# Side chains at a minibinder interface with a Streptomyces response regulator

The target was a response regulator transcription factor from Streptomyces sp. RTd22, or possibly one domain of it: MTAPHRTEDMRLRRRSAMTPSNVESEGFSVTTRGPGRPRLSSRERDSLQLMARGMTTAEAAAELDVMVATVTKHLMHASGKLGCDDRAAMVHEAYRLLELDPPEQSAEWDEVIITARQHYVLQRLANGQTVMPDEERALMAVLDARSRSHLITRGWQIGRLSSARQETPSPTASQVPRGQEISTRVR

The starting design was a minibinder of 89 residues: MSLVDEIGEFIKEKMKEPDMEKGMEETKEFLREKIGGMPQEEKVRVIEELQEKVTEIAAKLELEGPPEAEPKIFDFFVRVMKFLAELLQ

In silico complex, binder last:
Amino acid sequence: MTAPHRTEDMRLRRRSAMTPSNVESEGFSVTTRGPGRPRLSSRERDSLQLMARGMTTAEAAAELDVMVATVTKHLMHASGKLGCDDRAAMVHEAYRLLELDPPEQSAEWDEVIITARQHYVLQRLANGQTVMPDEERALMAVLDARSRSHLITRGWQIGRLSSARQETPSPTASQVPRGQEISTRVR
Amino acid sequence: MSLVDEIGEFIKEKMKEPDMEKGMEETKEFLREKIGGMPQEEKVRVIEELQEKVTEIAAKLELEGPPEAEPKIFDFFVRVMKFLAELLQ
């Protein structure tokens, strides 16, 4: 995977939300959010929350006292409601939409420094995009993450992921996320 | 071996394929061939049973495999489930 250019990383939450007052009423190929969405059930939230904390599906099943397949079903239903097929992207979207409470930013993490390249890799993972395995592994080590989903939570904890507008590149092409219209409101 | 078991084993093998897009396209073609021409009432029953089977297969592969494989297995699983739902239409 090669994602050579990131021309939009300086567009974090510096701008007001995009003003698409009558946004498109359709398509996953469009980056704007459609109209309202179904809410996650409590079981779906519980399952996704445990993924966001770095549990495997087996660990989450044990914690919730259900079968592994039950957790898998809950995550599949959450995927449909969030509009994401990728588990890490689901965690990110759930935080953006306040279906999960974003993690508290704490002073312990104020001193964590990641490079611009690592920030870019984190943003790609949050958008469900492919990254080089060595880069993902290194970033997980830097942020002390147990899984890709947990890495998303770490990104929110250190303030490098937020409700900023996302770009949804074509699935068949590697590209850096386009400029983000930063929004305090999730769509 | 039942039809659902046969389809489940096919999907299980494709979940393990390194090339997820190729595996998904082969899976869609296989499903169209095996299910696509069924009368609707039979299709509903087969697909519902298959969705349960595929869920169990994905869960088992996640349990038995390395944790880093879970995202790919889940992604493939979600795509198969969406395609099965599309076949009911």

The site on the target included a helical surface bearing Val68, Ala69, Thr72, Lys73, Leu75 and Met76. Around it lay Thr56 and Thr57, the loop residues Asp85 and Asp86, and Arg87 and Met90. The binder faced this site with its helices 3 and 4.

All structures and effects described here were computed, and no binding measurements were involved. Each variant was made from, and compared with, the best design up to that point, called the working design. Substitutions always refer to the binder.

## Helix 3 and the neighboring face of helix 4

The first variant, A59G, removed a helix 3 methyl group that rested against the target's Val68 and Ala69. It was predicted to be a far looser binder than the working design. No reliable placement on the target emerged. Glycine gives up the nonpolar contact and also favors helices less than alanine does, and either cost could have mattered.

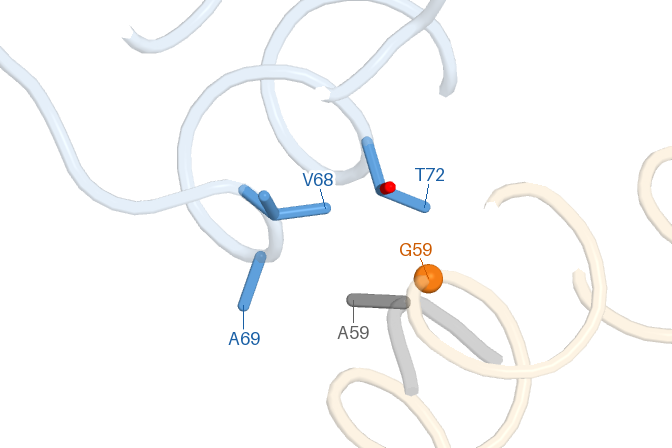
A59G near the target's Val68, Ala69 and Thr72, with the old side chain gray, the new one orange and target residues blue. Throughout, dashed lines are the polar contacts of just the one model drawn; the discussion ignores those that don't recur across predictions.

F74L/K82I changed two residues of helix 4. Phe74 lay against the target's Leu75, Met76, Arg87 and Met90, while Lys82 formed a salt bridge with its Asp85. With these substitutions, the modelled binder appeared to bind much less tightly. Its position on the target became uncertain. Leucine may have filled the space of the ring poorly, but the charge pair went at the same time, so neither change could be blamed alone.

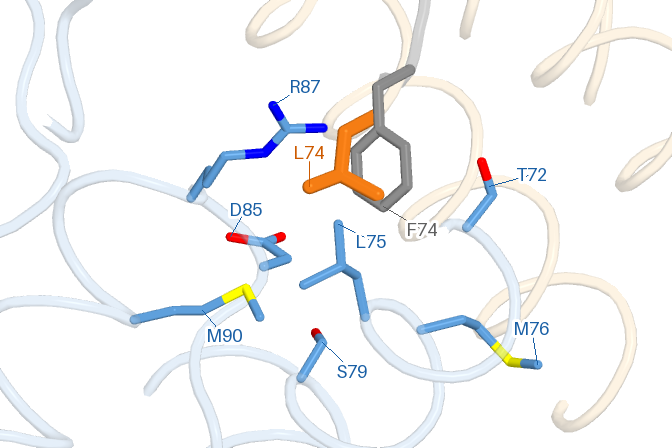
F74L with the surrounding target residues, including Leu75, Met76, Arg87 and Met90.

T55S took a methyl group from Thr55, a helix 3 residue touching the target's Ala69 and Thr72. This yielded a binder expected to grip the target far less firmly, and no dependable complex was obtained. Since serine keeps the hydroxyl, the missing nonpolar bulk was the likely cause.

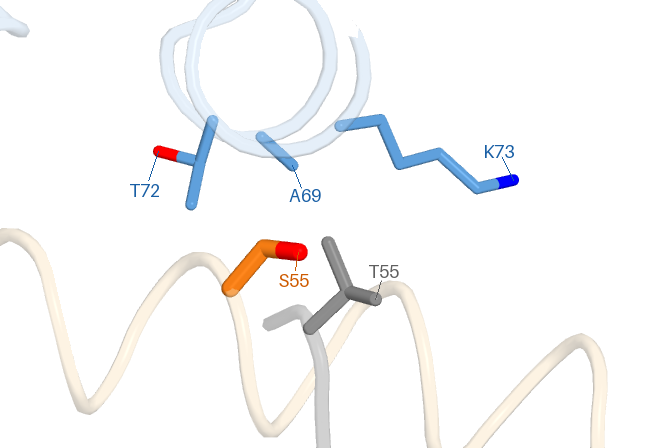
T55S beside the target's Ala69, Thr72 and Lys73.

T55I replaced the hydroxyl of the same threonine, next to the target's Ala69 and Thr72, with an ethyl group. The substitution greatly boosted predicted binding and entered the working design. Ile55 lay against the target's Lys73. Lysine has a long hydrocarbon stem beneath its charged tip, and a larger nonpolar side chain probably covered this surface better, consistent with the serine result.

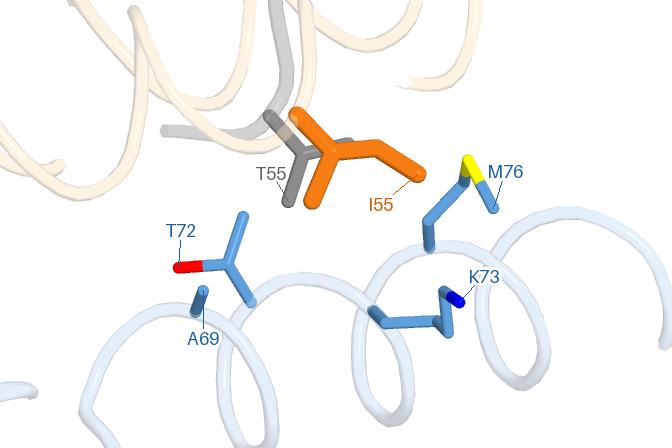
T55I among the target's Ala69, Thr72, Lys73 and Met76.

Farther along helix 3, L63F put an aromatic ring in place of a leucine that only grazed the target's Ala58 and Val68. Given L63F, the model expected greatly diminished binding. Phe63 did make contact with Ala58, so the contacts alone did not explain the loss. The rigid ring may have been too bulky for this edge of the site.

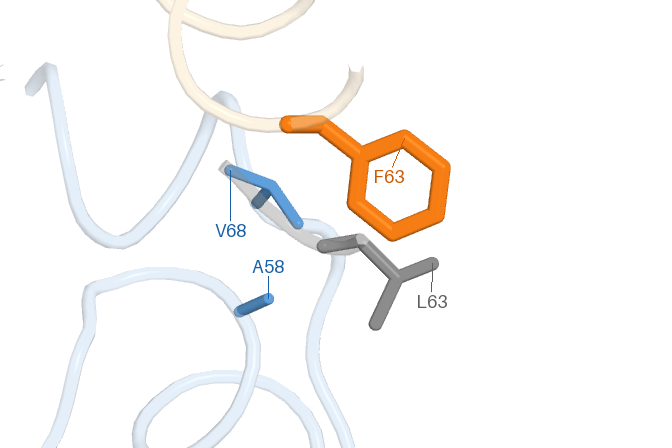
L63F next to the target's Ala58 and Val68.

E62K reversed the charge of Glu62, which formed a hydrogen bond with the target's Thr57 and a salt bridge with its Arg87. The predicted effect on binding was strongly negative, and the binder could not be placed with confidence. A plausible reason was that lysine brought a positive charge close to the positive Arg87.

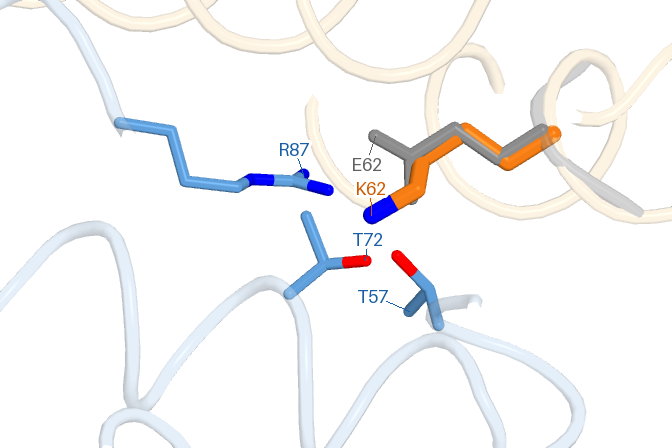
E62K laid onto the earlier design's pose, with the target's Thr57, Thr72 and Arg87.

F74Q exchanged the ring that met the target's Leu75, Met76, Arg87 and Met90 for a polar amide. The result was computed to be a much looser binder, with no well-defined position on the target. Glutamine probably could not replace the broad contact of the ring, and an amide is costly to bury among leucine and methionine side chains.

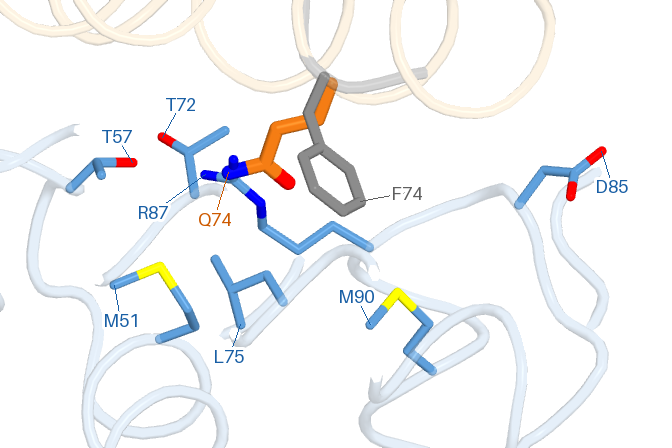
F74Q laid onto the earlier design's pose, near target residues including Leu75, Arg87 and Met90.

## Helix 4, the acidic loop and the outer surface

D75Q neutralized the binder's Asp75, which sat near the like-charged Asp86 of the target, and had been near Asp85 in the starting design. With D75Q, the binder appeared in the prediction to bind far more tightly, and the substitution was carried forward. Gln75 touched the target's Asp85 and formed a hydrogen bond with it. The binder's Arg79 also settled against Asp85, taking over the salt bridge from Lys82, and Phe74 gained contact with the target's Ser79. Relief of charge repulsion probably let helix 4 sit more comfortably against the loop.

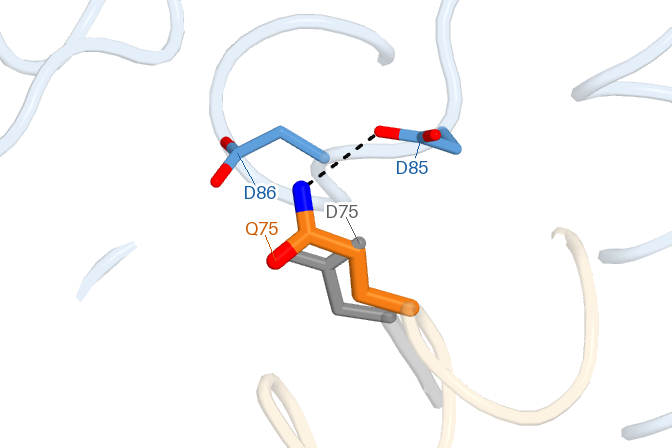
D75Q beside the target's Asp85 and Asp86.

P39S/A85K altered a loop proline and a helix 4 alanine, neither in steady contact with the target. The pair yielded a binder predicted to grip about as firmly as the working design, and it was not adopted. Neither new side chain made lasting contact either, which probably explained the lack of effect.

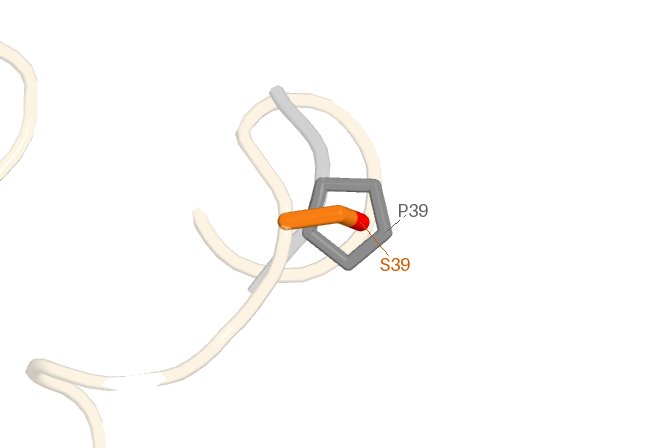
P39S, with no target residue close enough to be drawn.

## The end of helix 3

E62M/L63E changed two adjacent residues. By then Glu62 had hydrogen bonds to the target's Thr57 and Thr72 as well as its salt bridge to Arg87, while Leu63 still only brushed Ala58 and Val68. The pair boosted computed binding, and both substitutions joined the working design. Met62 rested on Thr72, and Glu63 on Val68. The gain could not be assigned to either alone, but the salt bridge at position 62 was evidently dispensable. The earlier loss with lysine therefore more likely reflected the added positive charge than the broken pair.

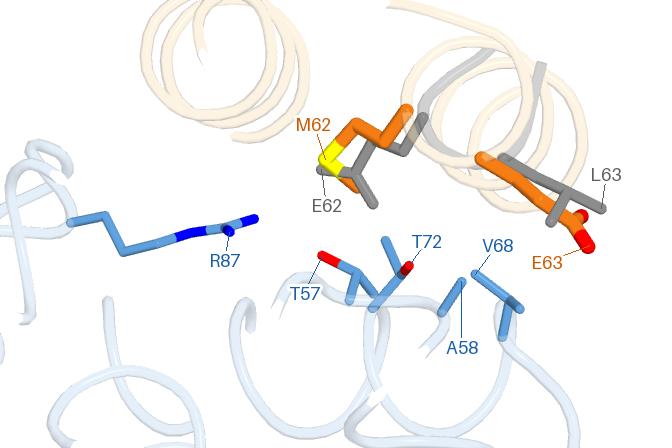
E62M/L63E with the target's Thr57, Ala58, Val68, Thr72 and Arg87.

E63N replaced the glutamate lying against the target's Val68 with a shorter, neutral side chain. Given this substitution, the model expected essentially unaltered binding, and Glu63 stayed. Asn63 touched Val68 too, suggesting that this position needed no negative charge and accepted polar residues of moderate size.

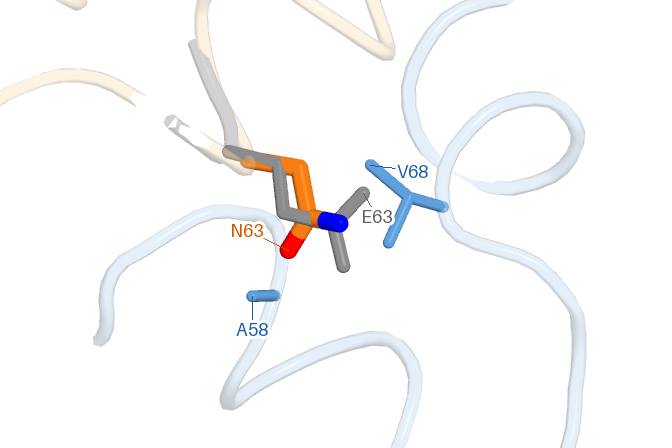
E63N near the target's Ala58 and Val68.

## Nonpolar and charged contacts across both helices

F74S/R79I changed Phe74, now in contact with the target's Leu75, Met76, Ser79, Arg87 and Met90, together with Arg79, the salt-bridge partner of its Asp85. The predicted effect on binding was severely negative, and no trustworthy arrangement of the complex was found. Serine would leave most of the ring's space empty, a likely cause given the other changes at position 74, although this variant did not separate the two substitutions.

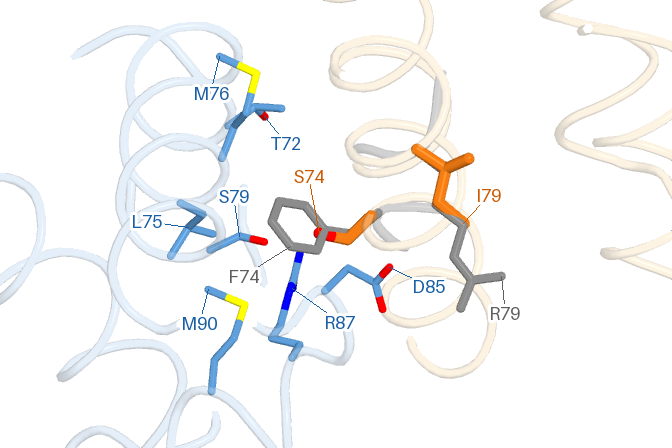
F74S/R79I laid onto the earlier design's pose, with target residues including Leu75, Met76, Asp85, Arg87 and Met90.

I55E introduced a negative charge where Ile55 lay against the target's Ala69 and Lys73. The variant was predicted to be a looser binder than the working design. Glu55 kept contact with Lys73 and formed a salt bridge with it, but no longer touched Ala69. An exposed charge pair competes with water, and here it apparently did not repay the loss of nonpolar contact.

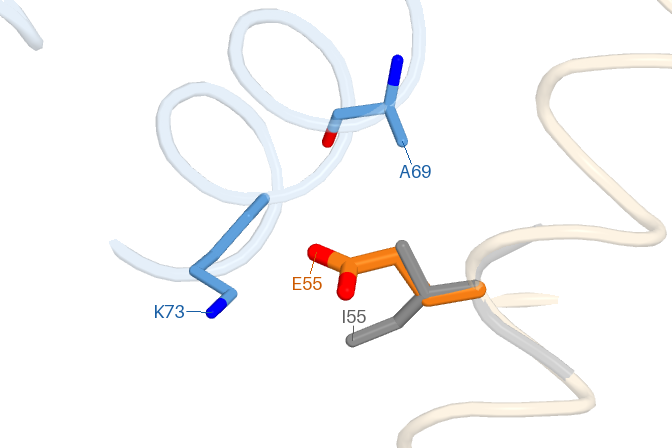
I55E beside the target's Ala69 and Lys73.

Q75R placed a positive charge where Gln75 touched and hydrogen-bonded to the target's Asp85. With Q75R, the modelled binder appeared to bind about as tightly as before, so glutamine was retained. Arg75 lay against both Asp85 and Asp86, formed salt bridges with them, and made a hydrogen bond to the backbone of the target's Gly128. The binder's Pro71 also touched the target's Arg148. That these additions brought no clear gain suggested that removing the aspartate had been the main benefit at position 75.

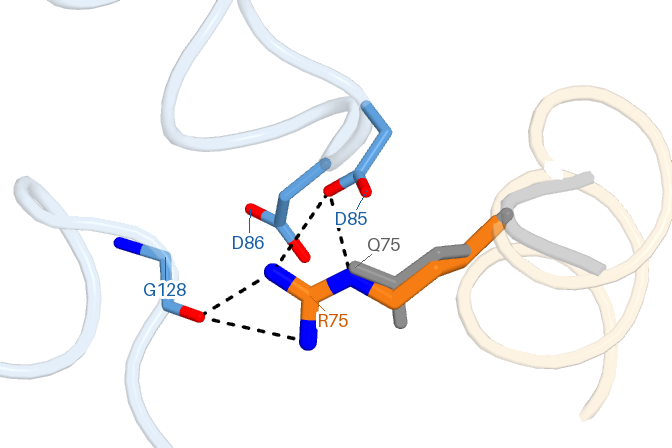
Q75R with the target's Asp85, Asp86 and Gly128.

Q75R/R79I changed two residues that met the target's Asp85, Gln75 through a hydrogen bond and Arg79 through a salt bridge. It yielded a binder expected to grip about as firmly as the working design, which remained unchanged. Arg75 again paired with both aspartates and reached the Gly128 backbone, while Ile79 touched Asp85 without a charge pair. Arg79 thus seemed replaceable, at least with arginine at position 75. This pointed further toward F74S as the cause of the loss with F74S/R79I.

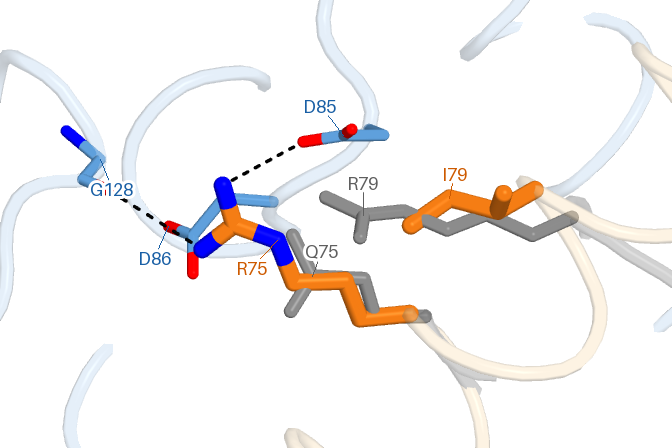
Q75R/R79I near the target's Asp85, Asp86 and Gly128.

M62A trimmed the methionine resting on the target's Thr72 to a methyl group. The substitution did not appreciably alter predicted binding and was not carried forward. Ala62 made only glancing contact with the target's Thr57, and the binder's Glu70 gained a contact with that threonine. The long side chain of methionine apparently contributed little, or its loss was offset by this adjustment.

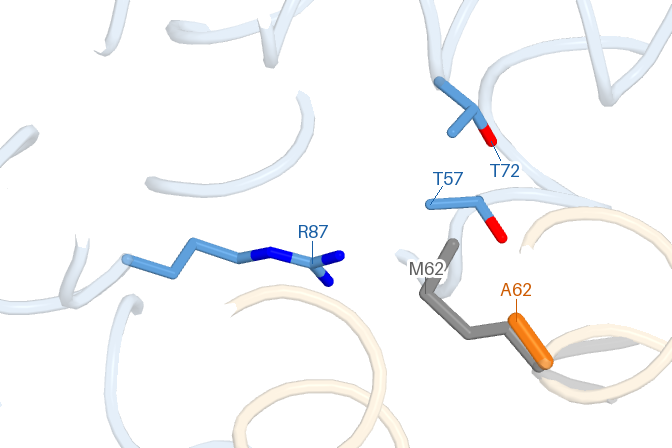
M62A with the target's Thr57, Thr72 and Arg87.

F74E put a carboxylate in place of the ring contacting the target's Leu75, Met76, Ser79, Arg87 and Met90. Given F74E, the model expected sharply diminished binding, and it gave no convincing placement. Although glutamate might in principle pair with Arg87, losing the ring and burying a charge among nonpolar residues probably outweighed any such attraction.

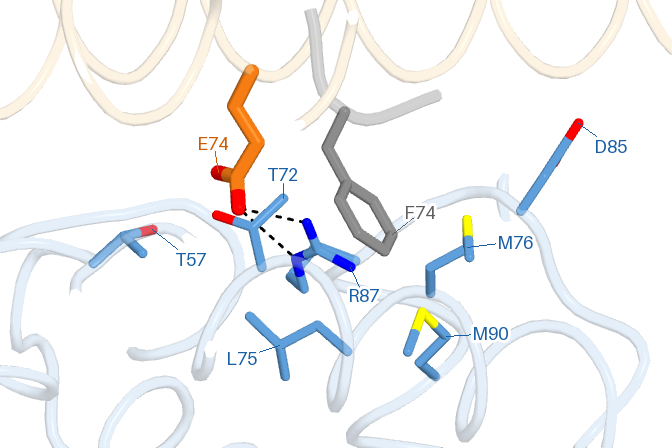
F74E among target residues including Leu75, Met76, Arg87 and Met90.

A59W/Q75H put tryptophan where Ala59 met the target's Val68 and Ala69, and histidine where Gln75 hydrogen-bonded to its Asp85. The computed effect on binding was strongly negative, leaving the binder's position unresolved. Crowding by tryptophan in a space suited to a methyl group seemed the likelier cause, since position 75 had accepted both glutamine and arginine. Neither substitution was examined alone, however.

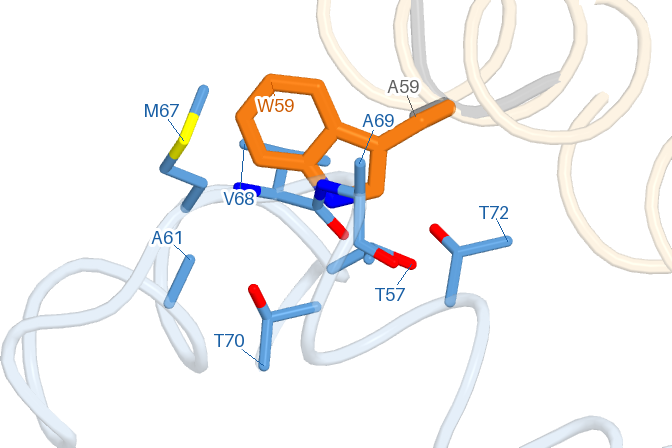
A59W laid onto the earlier design's pose, near target residues including Val68, Ala69 and Thr72.

## The whole interface

The best design overall carried T55I/E62M/L63E/D75Q. It was predicted to bind far better than the starting design, and its interface was modelled with confidence.

Its sequence was: MSLVDEIGEFIKEKMKEPDMEKGMEETKEFLREKIGGMPQEEKVRVIEELQEKVIEIAAKLMEEGPPEAEPKIFQFFVRVMKFLAELLQ

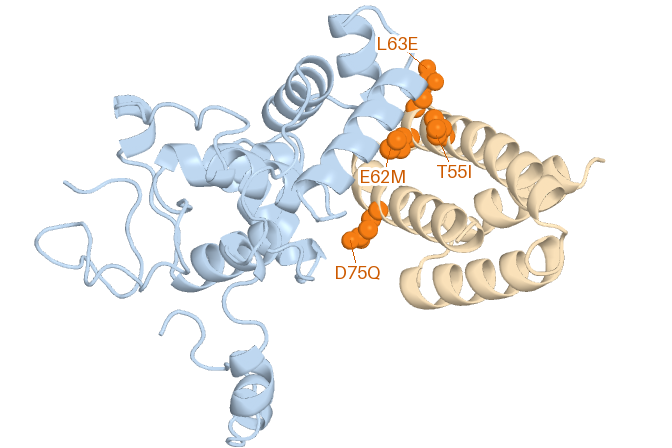
The final complex, with the target pale blue, the binder pale orange and the side chains that differ from the start as orange spheres.

For this target, the predictions favored a well-fitted nonpolar center. On the binder, that meant phenylalanine at position 74, against the target's Leu75, Met76, Ser79, Arg87 and Met90, and every variant that replaced it fared far worse. It also meant isoleucine at 55, covering the target's Ala69 and Lys73, and a small alanine at 59, against Val68 and Ala69. The binder's Phe77, Val78 and Met81 extended this surface, and its Glu70 paired with the target's Arg87, but these residues were never varied.

At the edges, the predictions allowed more freedom. Binder position 75 favored glutamine or arginine over aspartate beside the target's Asp85 and Asp86. Position 62 accepted methionine or alanine, and position 63 glutamate or asparagine.

The predictions argued against a negative charge at 75, lysine at 62 and phenylalanine at 63, and against glycine, and probably bulky residues, at 59. They also disfavored giving up nonpolar contact at 55 or 74, and additional salt bridges were no assurance of tighter predicted binding.